# Minibinder mutations against a DUF664 domain-containing protein

Target, a DUF664 domain-containing protein from Actinomycetes: MPAHVPSLNSEGPQLAAYINQQLDGIANAAYGLTEKQAHAAPTASSLSIAALINHTTQATASWLDRVEAAPGEPADKPASVREAAARHAAEWSPQRSLAELIEALRALQTRVSAIGDRVDVTTAVPVPSDAPWWPKDTESWQVRWVLMHLIEEIARHAGHADIVRESIDGATMYELLAGAEGWPETDWLKPWPGPRSSMSP

Starting binder: SQNKPELRSLFRKVLGILRRGNPAEDRRLLEIVMYIVKNFRMAYTEKELREYGKEHGDEYAQEALDIIRYAHYEIYH

Backbone model:
């Protein structure tokens, strides 16, 4: 019911709760959408709800792979520039159904909680030294840095998802949260009432 | 148009490096791509690069897009 995560006594679980709140925000932007609506790009950008779910799920999973491998390196890396580019293109143009994308996001949330419950937030996570997009004066991140970065990235994409959703049918974040969670109607907030019309012909 | 003179200048550099095919320039290529990725939105960059390639008939525009996508993939993963 409250929009805020609970206050917890341990940093790992607290950071995980924030990550999962933001993943909920992306999932809630999809609440009640048809497949055509989920894959539509209704703004000036190419962003769709489906692409935002898929990207956020896969990017978060990759960062969690770094956390689980720390202080070592993760096993699954693209073998080439072309493979990484192909992964990027497929990630942002998913052909999976909305139901499959949400299922993967929910499985990710379970993994986030499990990692949060067991990590040492001070563990060193290697920074690749040969890539120009990382700071050259940083040899490692801490696990806490990775978890904070995930909160940051997912929150930006939740904001993108909210605007994309608004462009589809005018629904806004608190209406969708209240609808998805089954909140009673109040004078201050009406749960999303359901579809009025389809966006597709 | 939404094109910026700086972005078009950077595309010209990227496409020039790709056309030369010199491995010694790979580090410089990645640094230019890094700058593009950090200072311009990905969706805007892809749109502008495709339009630039169509305007100039540039066969290397797809390869430049692959390298930009690679940089974005690596930053997010």
């Amino acid at each position: 019911m409250p929009a805020h995560v609970p206050s917890l006594n341990s940093e790992g679980p607290q950071l995980a709760a924030y990550i999962n709140q933001q993943l909920d925000g992306i999932a809630n932007a999809a609440y009640g959408l048809t497949e055509k609506q989920a894959h539509a790009a209704p703004t000036a950008s190419s962003l769709s709800i489906a692409a935002l779910i898929n990207h956020t799920t896969q990017a978060t999973a990759s960062w969690l792979d770094r956390v689980e491998a720390a202080p070592g390196e993760p096993a699954d890396k693209p073998a080439s520039v072309r493979e990484a580019a192909a992964r990027h293109a497929a990630e942002w143009s998913p052909q999976r159904s909305l139901a499959e994308l949400i299922e993967a996001l929910r499985a990710l949330q379970t993994r986030v909680s499990a990692i949060g419950d067991r990590v040492d937030v001070t563990t060193a996570v290697p920074v690749p030294s040969d890539a120009p997009w990382w700071p050259k004066d940083t040899e490692s991140w801490q696990v806490r840095w990775v978890l904070m970065h995930l909160i940051e990235e997912i929150a930006r994409h939740a904001g993108h998802a909210d605007i994309v959703r608004e462009s589809i049918d005018g629904a806004t974040m608190y209406e969708l949260l209240a609808g998805a969670e089954g909140w009673p109607e109040t004078d201050w907030l009406k749960p999303w009432p359901g579809p009025r019309s389809s966006m597709s012909p | 148009s939404q094109n910026k003179p700086e972005l078009r200048s950077l595309f010209r550099k990227v496409l020039g490096i790709l056309r030369r095919g010199n491995p010694a320039e790979d580090r410089r290529l990645l640094e230019i791509v890094m700058y593009i990725v950090k200072n311009f939105r990905m969706a805007y960059t892809e749109k502008e690069l495709r339009e630039y390639g169509k305007e100039h008939g540039d066969e290397y525009a797809q390869e430049a897009l692959d390298i930009i996508r690679y940089a974005h993939y690596e930053i997010y993963h």

All structures and binding effects described here were computed predictions, not laboratory measurements.

## 1. Y70I

Y70I — predicted call: no difference. The binder's helix 4 tyrosine had rested against target V81, A84 and W133. Isoleucine met A84, A85 and H88 in a shifted pose that brought binder L18 to target R82. Gains may have offset losses, and the starting design remained the running best.

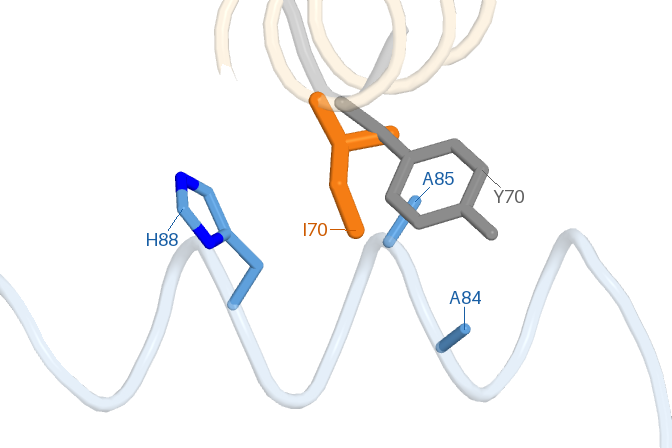
Y70I, with the old binder overlaid on the new pose, the old side chain gray, the new one orange and target A84, A85 and H88 blue. The close-ups each come from a single predicted structure, whose polar contacts are dashed; a bond that most other predictions lack is treated as absent in the text.

## 2. D26Y

D26Y was annotated as affinity-enhancing in the prediction. The helix 2 aspartate had no steady partner, whereas tyrosine grazed target V81, and binder L30 gained target A131. An aromatic ring plausibly suited this nonpolar patch better than a charge, although the direct contact was slight. This candidate became the running best.

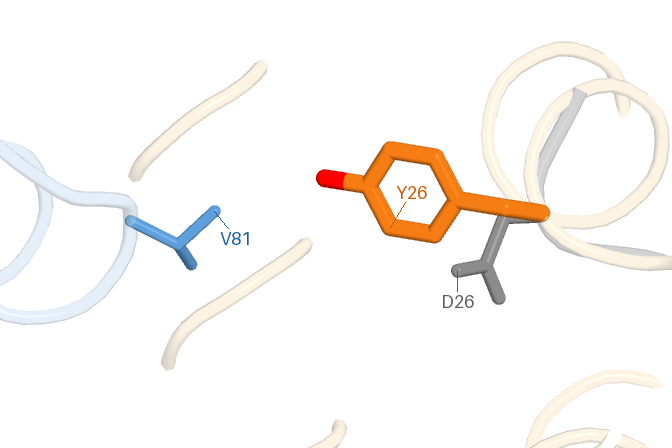
D26Y beside target V81.

## 3. L30E

Predicted binding after L30E deteriorated. Leucine on helix 2 had covered target A131, P132 and W133, while glutamate kept only P132. A carboxylate was probably a poor match for this hydrophobic loop surface, so leucine stayed.

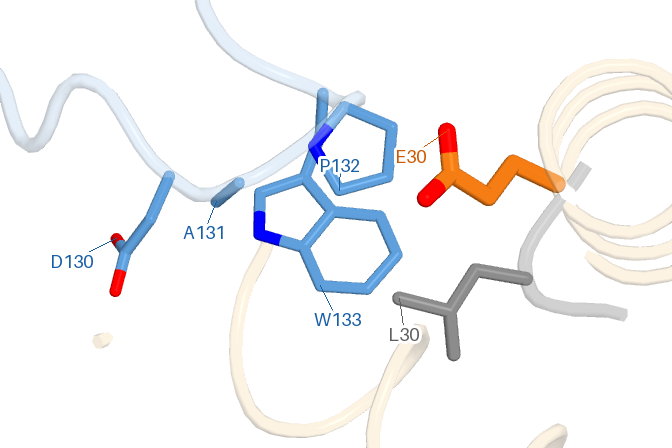
L30E beside target D130, A131, P132 and W133.

## 4. R41I+R69I+Y76S

R41I+R69I+Y76S — predicted call: worse. Binder loop residue I41 reached target L47 and H160, and I69 on helix 4 kept arginine's contacts with target A85 and H88. Binder S76 traded packing against target H55 for a backbone hydrogen bond to W63. Binder L30 also lost target A131 and W133, which may have outweighed the gains. No single mutation could be blamed, and none was kept.

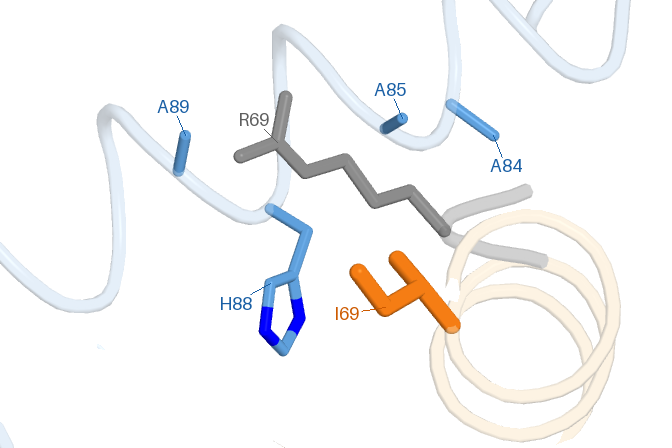
R69I beside target A84, A85, H88 and A89.

## 5. A71I

The computed annotation for A71I was affinity-neutral. Both side chains leaned on target W133 from helix 4, so the extra bulk apparently added little. The running best kept alanine.

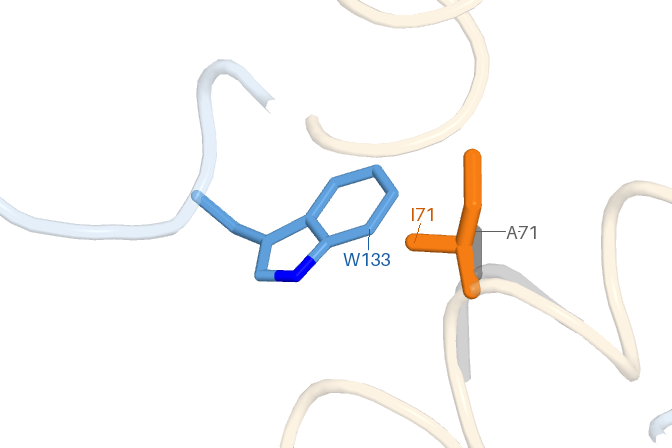
A71I beside target W133.

## 6. R27K+Y73F

Modelled binding after R27K+Y73F improved greatly. On helix 2, K27 gave up arginine's contact with target P132. On helix 4, Y73 had touched target P78, R87 and H88 and hydrogen-bonded to R87; phenylalanine instead lay against H55 and H88. The pose shifted, bringing binder L18 to target R82 and binder Y26 to target S80.

Losing the hydroxyl may have let the ring settle beside the histidines, but neither mutation was tested alone. Both entered the running best.

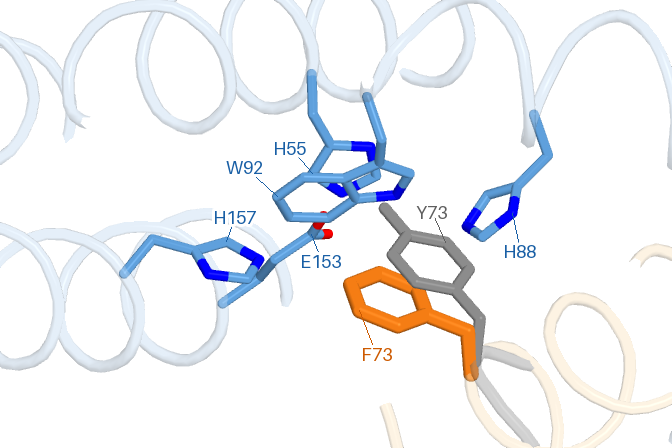
Y73F, with the old binder overlaid on the new pose, among target H55, H88, W92, E153 and H157.

## 7. F73H+E74Q

F73H+E74Q — predicted call: no difference. Binder H73 preserved the ring contacts with target H55 and H88 and added a hydrogen bond to H55. Its neighbor Q74 lay against target W133, as glutamate had. The new bond may only have repaid the cost of burying a polar ring. The pair was not kept.

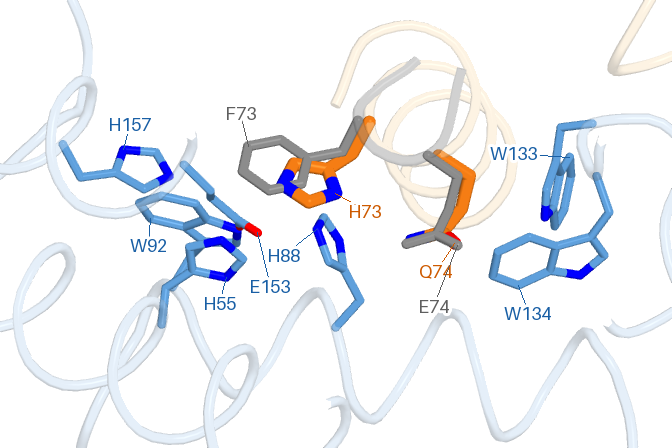
F73H+E74Q among target H55, H88, W92, W133, W134, E153 and H157.

## 8. E74Q

E74Q alone was predicted to be affinity-neutral. Glutamine has nearly the shape of glutamate and kept the contact with target W133, suggesting that the charge mattered little. The running best was unchanged.

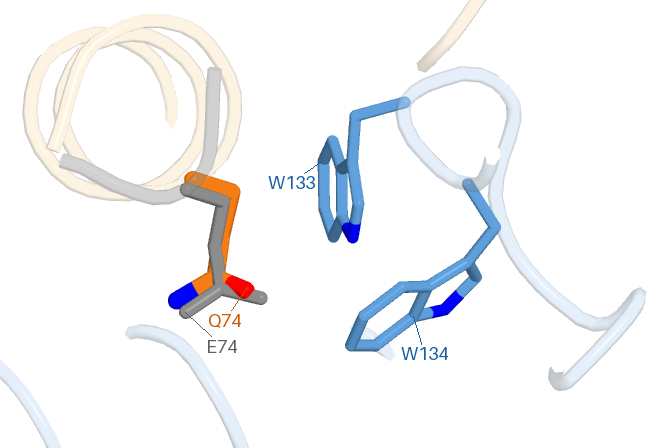
E74Q beside target W133 and W134.

## 9. D66N+F73H+H77Y

Predicted binding improved after D66N+F73H+H77Y. Binder N66 on helix 4 touched target A89, as aspartate had. The binder's terminal H77 had met only target E153, whereas tyrosine spread across E153, R156, H157 and H160 and made a backbone hydrogen bond to H149. Binder H73 kept phenylalanine's packing and hydrogen-bonded to target H55, E153 and H157.

Since F73H had seemed neutral earlier, the larger terminal ring was a plausible contributor, perhaps together with H73, but its effect was not isolated. All three mutations were carried forward.

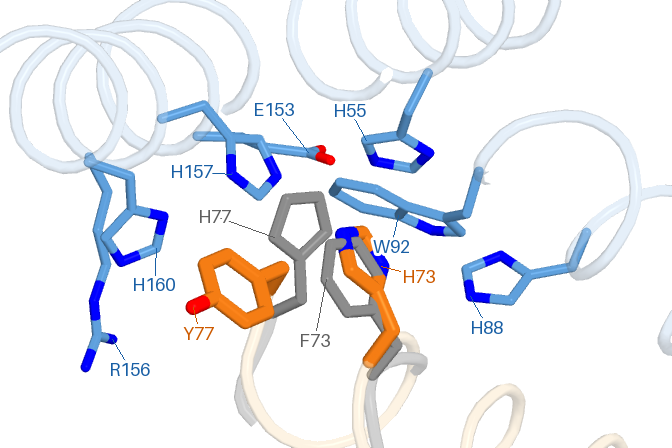
F73H+H77Y among target H55, H88, W92, E153, R156, H157 and H160.

## 10. E31L

E31L — predicted call: no difference. Either side chain touched target P132 from helix 2. Glutamate's methylene groups may already have supplied enough nonpolar contact, and it was retained.

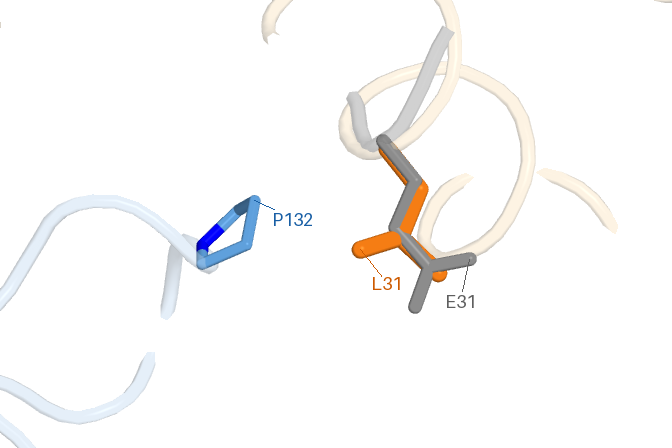
E31L beside target P132.

## 11. L18A

The computed annotation for L18A was strongly affinity-reducing. Leucine on helix 1 had pressed against target R82 and made a backbone hydrogen bond to it. Alanine scarcely reached R82, the bond disappeared, and binder Y26 also lost its packing there. Leucine's bulk probably helped hold the arginine in place for several interactions. The candidate was dropped.

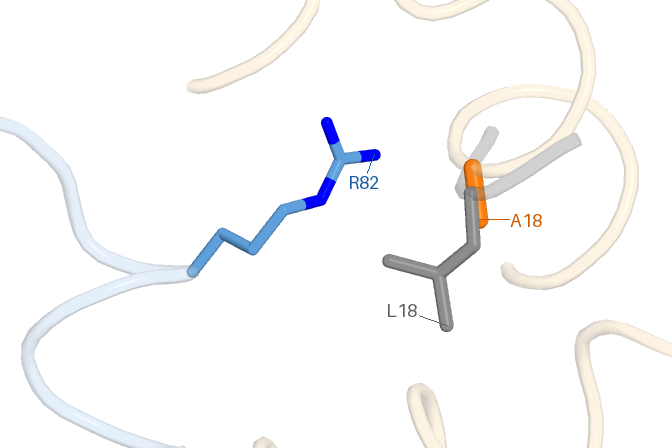
L18A beside target R82.

## 12. E63I+A71Q+Y76H

Modelled binding after E63I+A71Q+Y76H deteriorated sharply. On helix 4 of the running best, E63 formed a salt bridge with target R82, A71 sat against target W133, and Y76 brushed target R156. The candidate could not be placed reliably on the target, so no new contacts could explain the result. Losing the salt bridge or crowding the tryptophan with a polar group were possible causes. Nothing was kept.

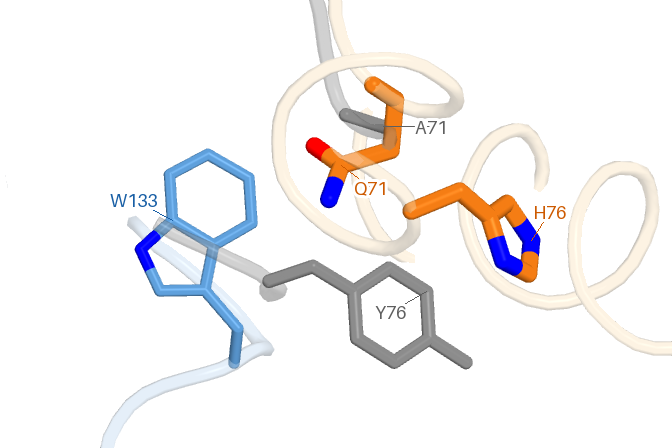
A71Q+Y76H with target W133.

## 13. L18W+E63Q+H73T

L18W+E63Q+H73T — predicted call: far worse. Binder W18 preserved leucine's contacts with target R82, but neutral Q63 lost the salt bridge. Binder T73 touched and hydrogen-bonded to target H88 while giving up H55, E153 and H157, probably because threonine was too short to span them. Either loss could have contributed, and the running best stood.

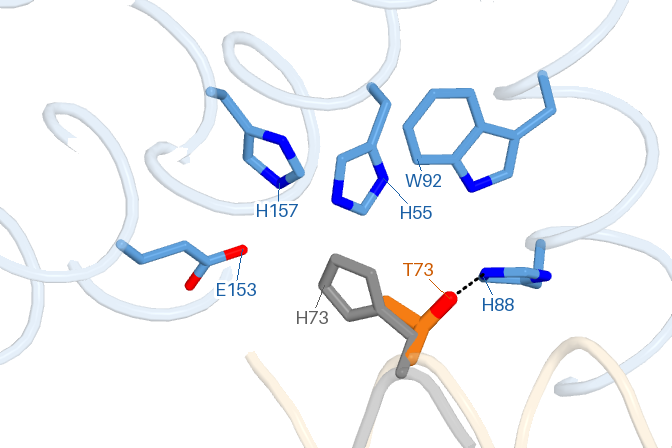
H73T among target H55, H88, W92, E153 and H157.

## 14. E74T

E74T was annotated as affinity-reducing in the prediction. Threonine kept target W133 and added W134, but binder Y26 lost target V81 and binder E31 lost target P132. As glutamine had been tolerated, the likelier problem was shape rather than charge: short, beta-branched side chains tend to fit helices poorly. Glutamate stayed.

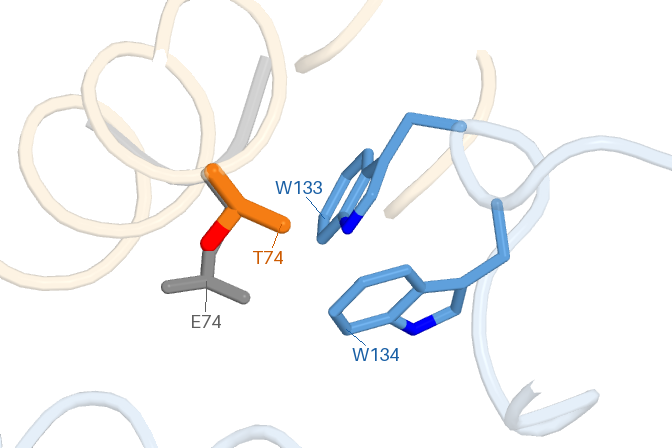
E74T beside target W133 and W134.

## 15. H73Y+Y77H

Predicted binding fell steeply after H73Y+Y77H, which restored two starting residues. Binder Y73 kept only target H88, and binder H77 had no stable partner. The pose shifted, and binder L18 left target R82. Tyrosine at 73 may have been too long for the site that accepted phenylalanine and histidine, though the terminal contacts were lost too. Neither reversion was kept.

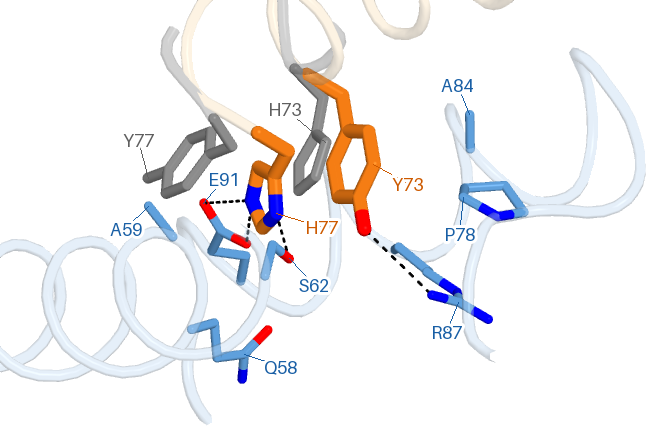
H73Y+Y77H, with the old binder overlaid on the new pose, among target Q58, A59, S62, P78, A84, R87 and E91.

## 16. L18K+Y76F+Y77P

L18K+Y76F+Y77P — predicted call: far worse. Binder K18 put a positive charge near target R82, and binder Y26 lost its hold on that arginine. Binder F76 lost tyrosine's marginal contact with target R156, while P77 touched only target H149. Charge repulsion and the missing terminal ring were both plausible causes. The candidate was discarded.

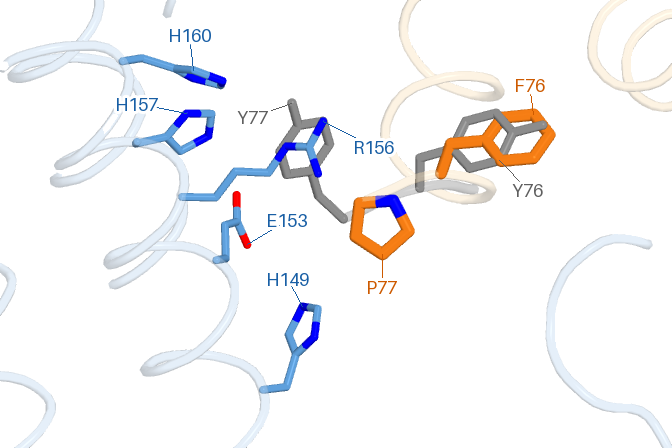
Y76F+Y77P among target H149, E153, R156, H157 and H160.

## 17. Y26D+Y77H

The computed annotation for Y26D+Y77H was affinity-reducing. Binder Y26 had covered target S80, V81 and R82 and hydrogen-bonded to R82, whereas aspartate only skimmed S80. Binder H77 retained just target E153. Both tyrosines appeared to supply useful surface, although their shares could not be separated, and both stayed.

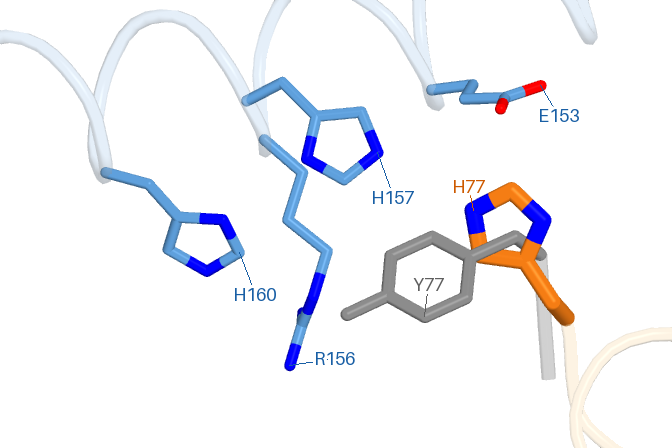
Y77H beside target E153, R156, H157 and H160.

## Final design and target preferences

Candidate 9 was the overall best, carrying D26Y+R27K+D66N+Y73H+H77Y relative to the start. It was predicted to bind far better than the starting design, with a confidently modelled interface.

Final binder: SQNKPELRSLFRKVLGILRRGNPAEYKRLLEIVMYIVKNFRMAYTEKELREYGKEHGDEYAQEALNIIRYAHHEIYY

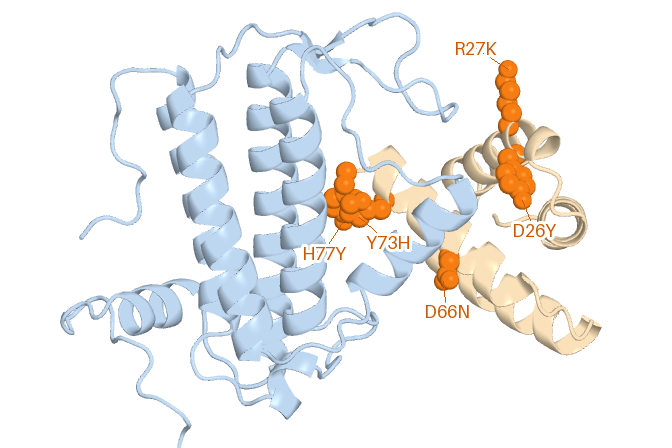
The final complex, with the target pale blue, the binder pale orange and side chains that differ from the start as orange spheres.

The predictions favored surrounding target R82 with a bulky hydrophobic residue at binder position 18, tyrosine at 26 and, less certainly, an acid at 63. Against target A131, P132 and W133, they favored nonpolar packing from binder L30, with M34, Y70, A71 and I75 also lining the tryptophan. Binder position 74 accepted glutamate or glutamine. Toward target H55, H88, E153 and H157, the preferred arrangement was a compact ring at binder position 73, histidine in the best design, with tyrosine at 77 extending to target R156 and H160.

The predictions argued against alanine at binder position 18, acids at 26 or 30, and threonine at 74. On evidence from combined mutations only, they also disfavored lysine at 18, threonine or tyrosine at 73, and histidine or proline at 77.